# Designing a minibinder against thioredoxin

The target was thioredoxin: MSAVIITKDNFQQEVINSDKPVLLDFWAPWCGPCKMVSPIIDEIADEVFTLKVGKINVDEQQELAAEFKVMSIPTLAVVKGGVVVKKSVGAKSKADILDLVAQ

The starting minibinder was: DEFPGAMQATVDEKDIDFLRDLVEKEAEKAFGNNFKVKERKEGKWTVYEFISTKDEKKKLVFSAKGNIVRISFFGVKKRIYEFFHALLFN

Here is the predicted structure of the unmutated complex.
């Protein structure tokens, strides 16, 4: 399953109302370290069928970024049952991201 | 304990040179005498890269446009990110 582009308009349906855990990648086009994480996020989206993966462009979704208190990027967030259960700042290896979502 | 990430903040324009100098001082702490500085323009952004000469994947990048600054951290210790996070957002 490909990563879903998350906006304010689809956030409730795609993230809050998801029947799967959701991994969110907060990013921006000017963010070099975000580009290191993006292909790893795409791999996880294709491989982990029990997980929904979403990407949030913070330049376009400033209100969502503020709601999650995202000050630095990339930031990864895990949402289960409509509740943020993990948040991690900085680029991470695939193994570390998989550990983050498995908890 | 490397920390790749980036941040953006609105600052007072009079503080831009001070912030750039702080990023250079943090590069000196991280890389010692083993770094180089590249300066360039990208549209309205002035970009300064402080790049380790021992491992060019490791760098700090400072960019400014008007009163907006960006700092990117590549392969540097988390304490450097924490320092700038506290400085810019506290």
């Amino acid at each position: 399953m490909s990563a879903v582009i998350i906006t304010k308009d689809n956030f409730q349906q795609e993230v809050i109302n998801s029947d799967k855990p959701v991994l969110l990648d907060f990013w921006a086009p000017w963010c070099g370290p975000c580009k290191m994480v993006s292909p790893i996020i795409d791999e996880i989206a294709d491989e982990v069928f029990t997980l929904k993966v979403g990407k949030i462009n913070v330049d376009e979704q400033q209100e969502l970024a503020a709601e999650f208190k995202v000050m630095s990027i990339p930031t990864l967030a895990v949402v289960k049952g409509g509740v943020v259960v993990k948040k991690s700042v900085g680029a991470k290896s695939k193994a570390d991201i998989l550990d983050l979502v498995a908890q | 304990d490397e920390f790749p990430g980036a941040m953006q903040a609105t600052v007072d324009e009079k503080d831009i040179d001070f912030l750039r100098d702080l990023v250079e001082k943090e590069a000196e702490k991280a890389f010692g005498n083993n770094f180089k500085v590249k300066e360039r323009k990208e549209g309205k952004w002035t970009v300064y890269e402080f790049i380790s000469t021992k491992d060019e994947k490791k760098k700090l990048v400072f960019s400014a446009k008007g009163n907006i600054v960006r700092i990117s951290f590549f392969g540097v210790k988390k304490r450097i990110y924490e320092f700038f996070h506290a400085l810019l957002f506290n």

All structures and effects on binding described here were computed predictions, not measurements.

## The first strand and the surrounding fold

Changing the binder's phenylalanine 3 to tryptophan placed the first candidate below the starting design in predicted binding. Phe3, on the first strand, rested against the target's Val89 and Gly90, and tryptophan reached the same residues. The larger ring found no new partner and may have fitted this patch less comfortably. The starting design remained the running best.

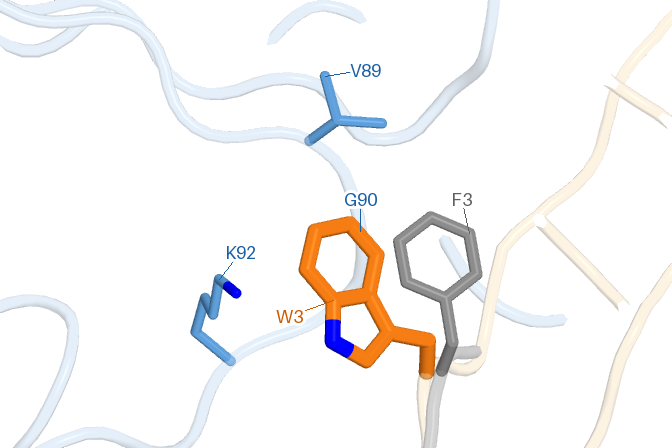
Binder phenylalanine 3 to tryptophan, with the old side chain in gray, the new one in orange, and the target's Val89, Gly90 and Lys92 in blue. Here and below, any dashes link polar atoms that lie close in one sampled model; the description keeps to bonds found in a majority of the models.

The next candidate changed the binder's lysine 29 to glutamate. Relative to the running best, predicted affinity was neither raised nor lowered. This position on the first helix had no lasting contact with the target in either form, which probably explains why reversing its charge mattered so little. The change was not kept.

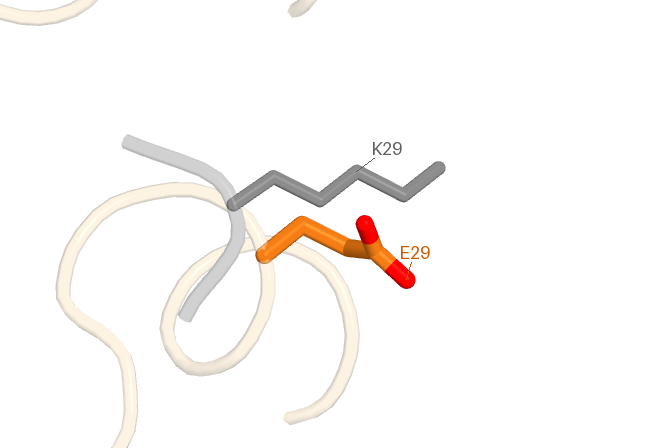
Binder lysine 29 to glutamate, with no target residue near enough to show.

With the binder's phenylalanine 3 changed to methionine and serine 72 to proline, modelled binding appeared greatly diminished. Phe3 had covered the target's Val89 and Gly90, while binder Ser72, on the fifth strand, had grazed target Pro33. The candidate could not be placed reliably on the target, so its contacts were unknown. Proline lacks the backbone NH used in strand pairing, and methionine replaces a flat ring with a flexible chain. Either could have been responsible, and both were dropped.

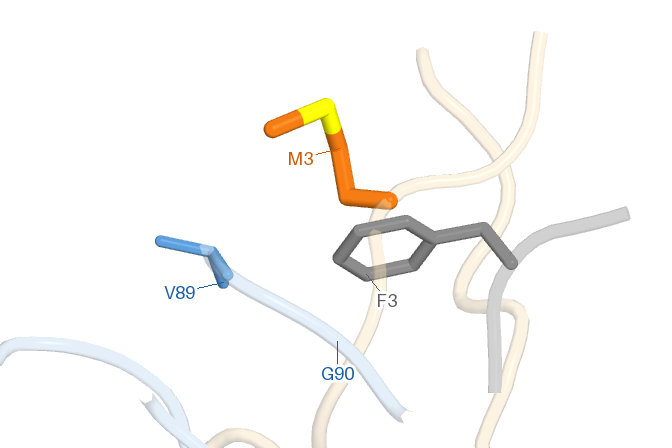
Binder phenylalanine 3 to methionine, overlaid on the earlier design's pose beside target Val89 and Gly90.

Changing the binder's arginine 40 to serine left predicted binding level with the running best. Neither side chain engaged the target consistently from this site on the second strand. Elsewhere, binder Met7 came to rest against target Ser72, without evident benefit. Arg40 was retained.

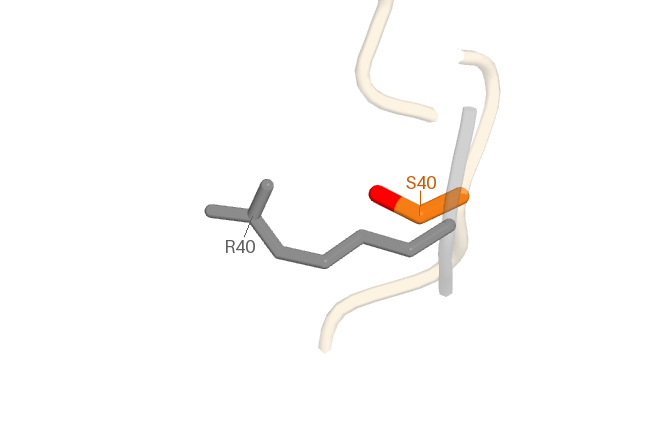
Binder arginine 40 to serine, with no target residue within drawing distance.

Another candidate changed the binder's tryptophan 45 to phenylalanine and lysine 78 to arginine. Its predicted affinity was raised, and it became the running best, carrying both changes forward. Position 45 lay on the third strand and position 78 on the second helix, and neither held a contact with the target before or after. The contacts did not explain the gain, and neither change could be credited alone.

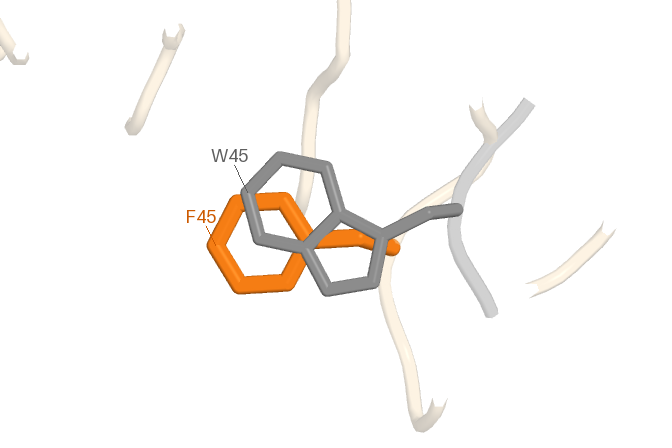
Binder tryptophan 45 to phenylalanine, with no target residue close enough to appear.

## Around the target's Trp30 and Pro33

With the binder's serine 72 changed to valine, modelled binding appeared enhanced. Serine had only brushed target Pro33, whereas valine settled against both Pro33 and Trp30. Binder Pro4 also reached target Pro33, and binder Arg70 formed a salt bridge with target Asp59. Valine is branched, nonpolar and well suited to strands, so it plausibly matched the target's tryptophan and proline rings better than a small polar side chain did. Val72 joined the running best.

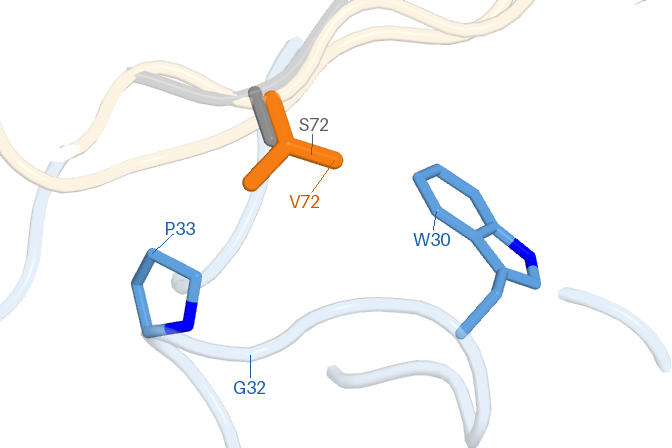
Binder serine 72 to valine, beside target Trp30, Gly32 and Pro33.

Changing the binder's glutamine 8 to leucine gave a candidate predicted to bind about as well as the running best. Leucine preserved this first-strand position's contact with target Trp30 and added both packing and a backbone-to-backbone hydrogen bond with target Met71. Extra contacts thus did not necessarily make a better design, and Gln8 stayed.

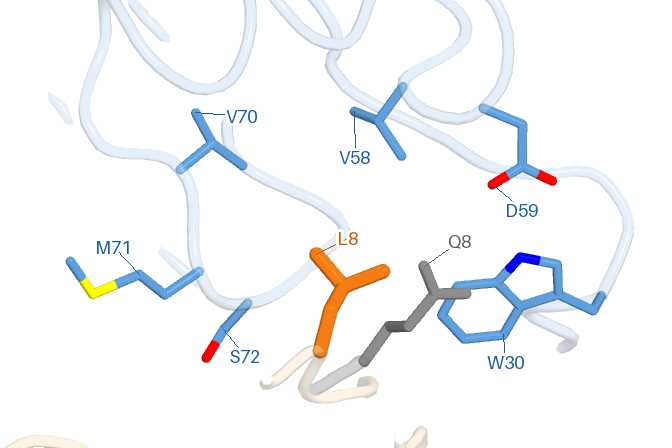
Binder glutamine 8 to leucine, with target residues including Trp30, Asp59 and Met71.

Next, the binder's glycine 5 was changed to tryptophan and arginine 70 to valine. Predicted affinity fell far below that of the running best. Gly5 had lain just within reach of target Pro33, Ile73 and Pro74, and Arg70 had leaned on target Trp30 while pairing with Asp59. No dependable arrangement of the new complex emerged. There may have been no room for tryptophan where glycine had sat, but the loss of arginine's contacts could also have contributed. Neither change was kept.

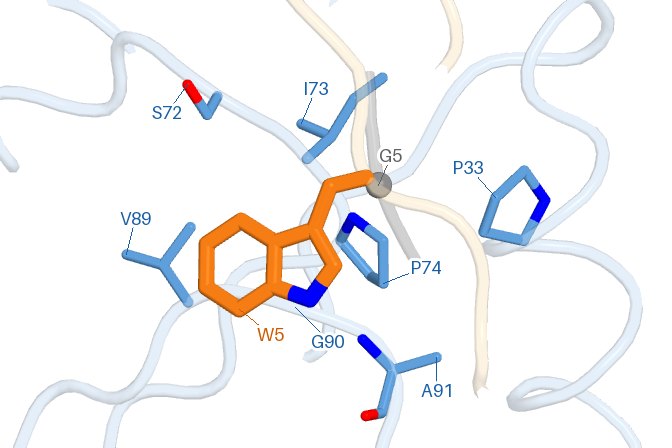
Binder glycine 5 to tryptophan, overlaid on the earlier design's pose among target residues including Pro33, Ile73 and Pro74.

When the binder's arginine 70 was changed to tryptophan and histidine 85 to phenylalanine, computed binding appeared sharply diminished. Arg70 had reached from the fifth strand to target Trp30 and Asp59, while His85, on the second helix, had skimmed target Met71 and Ser72. How this candidate sat on the target was uncertain. Tryptophan cannot form a salt bridge and phenylalanine lacks histidine's polar nitrogens, but their effects could not be separated. The pair was discarded.

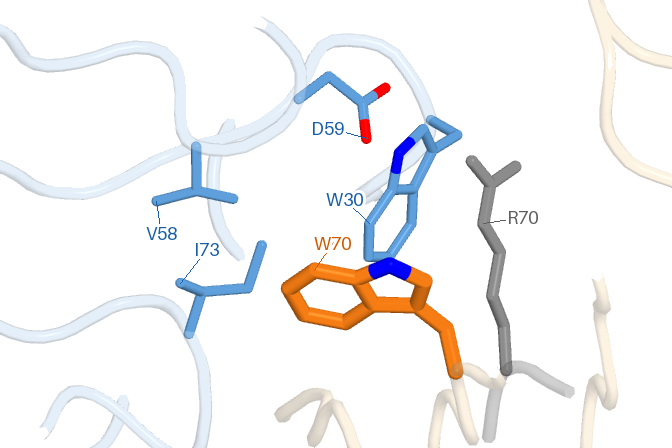
Binder arginine 70 to tryptophan, with target Trp30, Val58, Asp59 and Ile73.

## The binder's aromatic side chains and helices

Changing the binder's phenylalanine 3 to tyrosine put predicted binding far below the running best. Tyrosine still lay against target Val89 but lost the contact with Gly90. Its added hydroxyl may have been hard to accommodate against the backbone that glycine leaves exposed. Together with the tryptophan candidate, this suggested a site that preferred a plain ring without extra bulk or polarity. Phe3 remained.

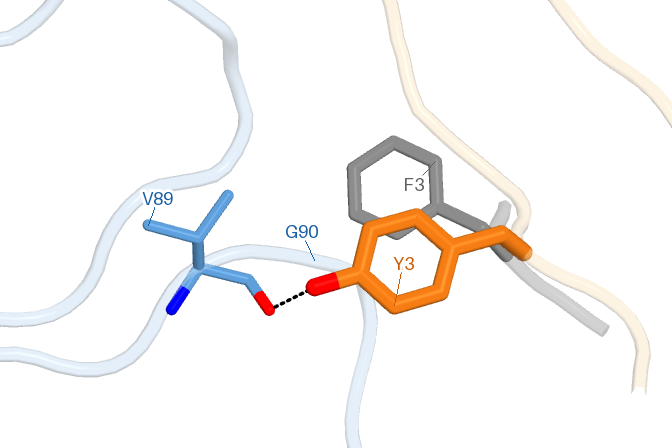
Binder phenylalanine 3 to tyrosine, beside target Val89 and Gly90.

The following candidate changed the binder's phenylalanine 73 to alanine and phenylalanine 89 to histidine. Relative to the running best, its expected affinity was greatly lowered. Phe73, on the fifth strand, had made only glancing contact with target Pro33, while Phe89, on the second helix, had pressed against target Met71. The new complex was too uncertain for its contacts to be read. Alanine may have left a hollow in the binder, and histidine may have been too polar a partner for methionine. Both changes were set aside.

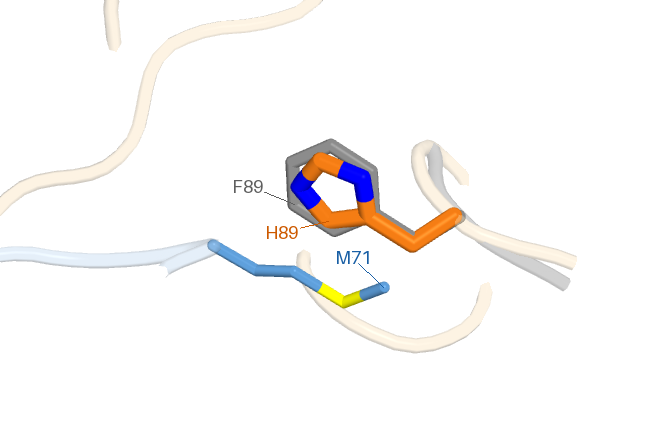
Binder phenylalanine 89 to histidine, beside target Met71.

With the binder's phenylalanine 73 changed to isoleucine, modelled binding appeared much diminished. Both residues only grazed target Pro33, so the contacts offered no explanation. One possibility, consistent with the candidate containing Ala73, was that the ring supported the binder's own fold. The running best kept Phe73.

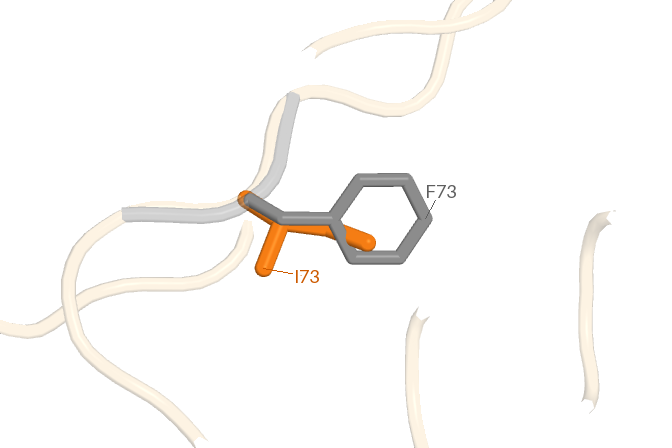
Binder phenylalanine 73 to isoleucine, with no target residue near enough to draw.

Changing the binder's arginine 20 to leucine placed the candidate level with the running best in predicted binding. Neither residue made a persistent contact with the target. As at position 29, altering a charge on the first helix seemed to matter little, and the change was not carried forward.

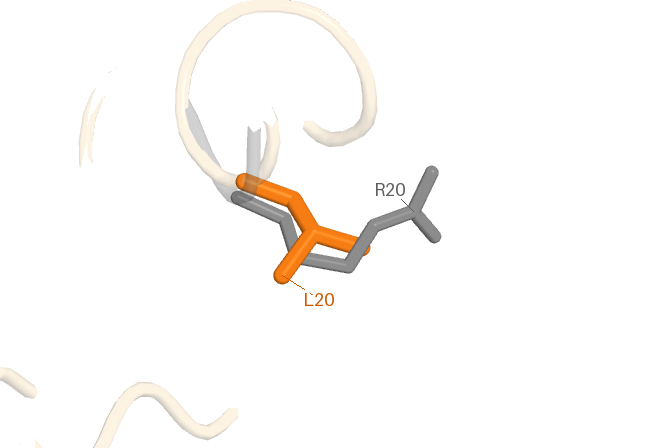
Binder arginine 20 to leucine, with no target residue in drawing range.

A further candidate changed the binder's tyrosine 81 to glutamate and phenylalanine 89 to methionine, both on the second helix. Its predicted affinity was far lower than the running best's. Glutamate preserved tyrosine's packing and hydrogen bond with target Ser72, but Met89 did not maintain the contact with target Met71. Elsewhere, binder Phe3 lost target Val89, binder Val72 lost target Trp30, and the salt bridge from binder Arg70 to target Asp59 disappeared. New contacts from binder Pro4 to target Met36 and from binder His85 to target Met71 did not compensate. Such scattered effects suggested that the whole binder had shifted, though which change caused this was unclear. Both were dropped.

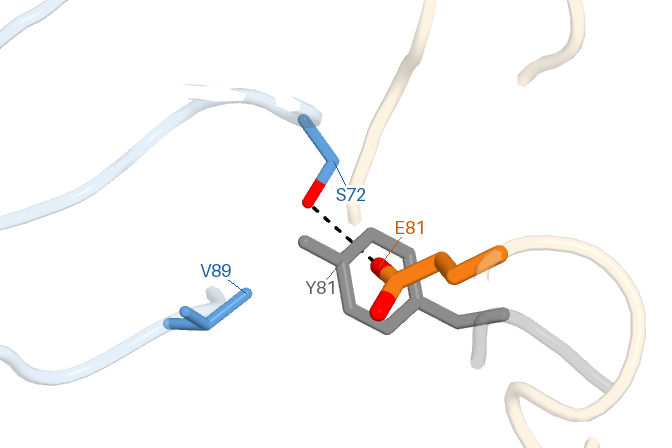
Binder tyrosine 81 to glutamate near target Ser72 and Val89, with the old binder overlaid on the new pose.

When the binder's arginine 70 was changed to histidine and phenylalanine 74 to leucine, computed binding appeared diminished. Histidine still met target Trp30 but made no salt bridge with Asp59. Farther along the fifth strand, Phe74 had covered target Gly32 and Pro33, whereas leucine reached only Pro33. Binder Val72 also parted from target Trp30, although binder Gln8 gained a backbone hydrogen bond with target Met71. Thinner coverage of the loop bearing Trp30 was a plausible cause, but could not be assigned to one change. Neither was adopted.

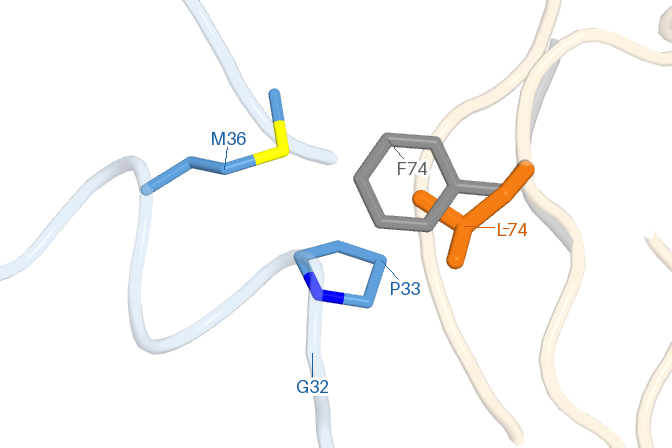
Binder phenylalanine 74 to leucine, with target Gly32, Pro33 and Met36.

## Backbone pairing along the first strand

Changing the binder's proline 4 to serine placed predicted binding far above the running best. Serine kept the contact with target Pro33 and the backbone-to-backbone hydrogen bond with target Ala91. It gave up proline's packing against Ala91, and binder Arg70 lost its salt bridge with target Asp59, so the contacts alone did not account for the gain. Proline's ring restricts the backbone, and removing it may have let the strand lie more naturally along the target. This candidate became the running best.

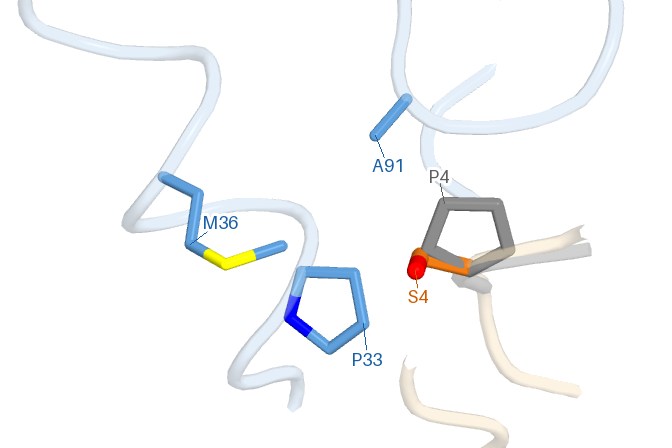
Binder proline 4 to serine, with target Pro33, Met36 and Ala91.

The next candidate changed the binder's alanine 6 to glutamate. Relative to the running best, predicted affinity was steeply lowered. Glutamate retained alanine's contacts with target Trp30 and Cys31 and its backbone hydrogen bond with target Ile73, and added a hydrogen bond to the backbone of target Gly32. However, binder Ser4 traded target Pro33 for Met36, and binder Val72 lost target Trp30. Fitting a longer, charged side chain into this largely nonpolar spot probably cost more than the hydrogen bond returned. Ala6 stayed.

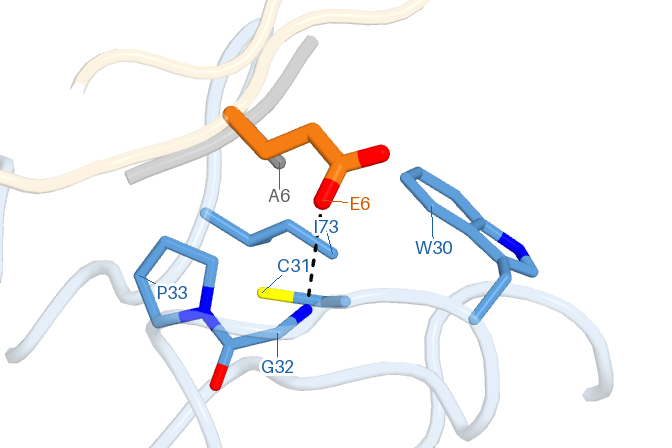
Binder alanine 6 to glutamate, among target Trp30, Cys31, Gly32, Pro33 and Ile73.

## The interface as a whole

The best design overall carried tryptophan 45 to phenylalanine, lysine 78 to arginine, serine 72 to valine and proline 4 to serine. It was predicted to bind far better than the starting design, and its interface was modelled with confidence.

Its sequence was: DEFSGAMQATVDEKDIDFLRDLVEKEAEKAFGNNFKVKERKEGKFTVYEFISTKDEKKKLVFSAKGNIVRIVFFGVKRRIYEFFHALLFN

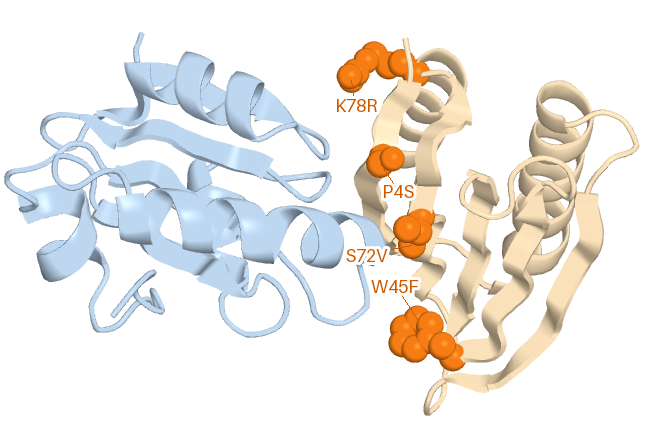
The whole final complex, with the target in pale blue, the binder in pale orange, and side chains that differ from the start as orange spheres.

The predictions favored a binder whose first strand paired with thioredoxin's backbone, through position 4 to target Ala91 and position 6 to target Ile73. Serine was preferred to proline at 4, and small, neutral alanine to glutamate at 6. Position 3 did best with phenylalanine over target Val89 and Gly90, while position 8 accepted either glutamine or leucine against target Trp30.

On the fifth strand, the predictions favored nonpolar cover for the target's Trp30, Gly32 and Pro33, supplied by binder Val72 and Phe74. Binder Arg70 also lay against Trp30, though its salt bridge was absent from the best design. On the second helix, binder Tyr81 met target Ser72 and binder Phe89 met target Met71. The case for Gly5, Arg70, Phe74, Tyr81 and Phe89 in the binder was less direct, because each was replaced only alongside another residue.

The predictions argued against a larger or more polar ring at binder position 3, a long acidic side chain at 6, and giving up Phe73, however slight its contact with the target. Less certainly, they disfavored bulk at 5 and proline at 72. Altering charges away from the interface brought no predicted benefit, and well-fitted side chains around the paired first strand seemed to matter more than additional hydrogen bonds.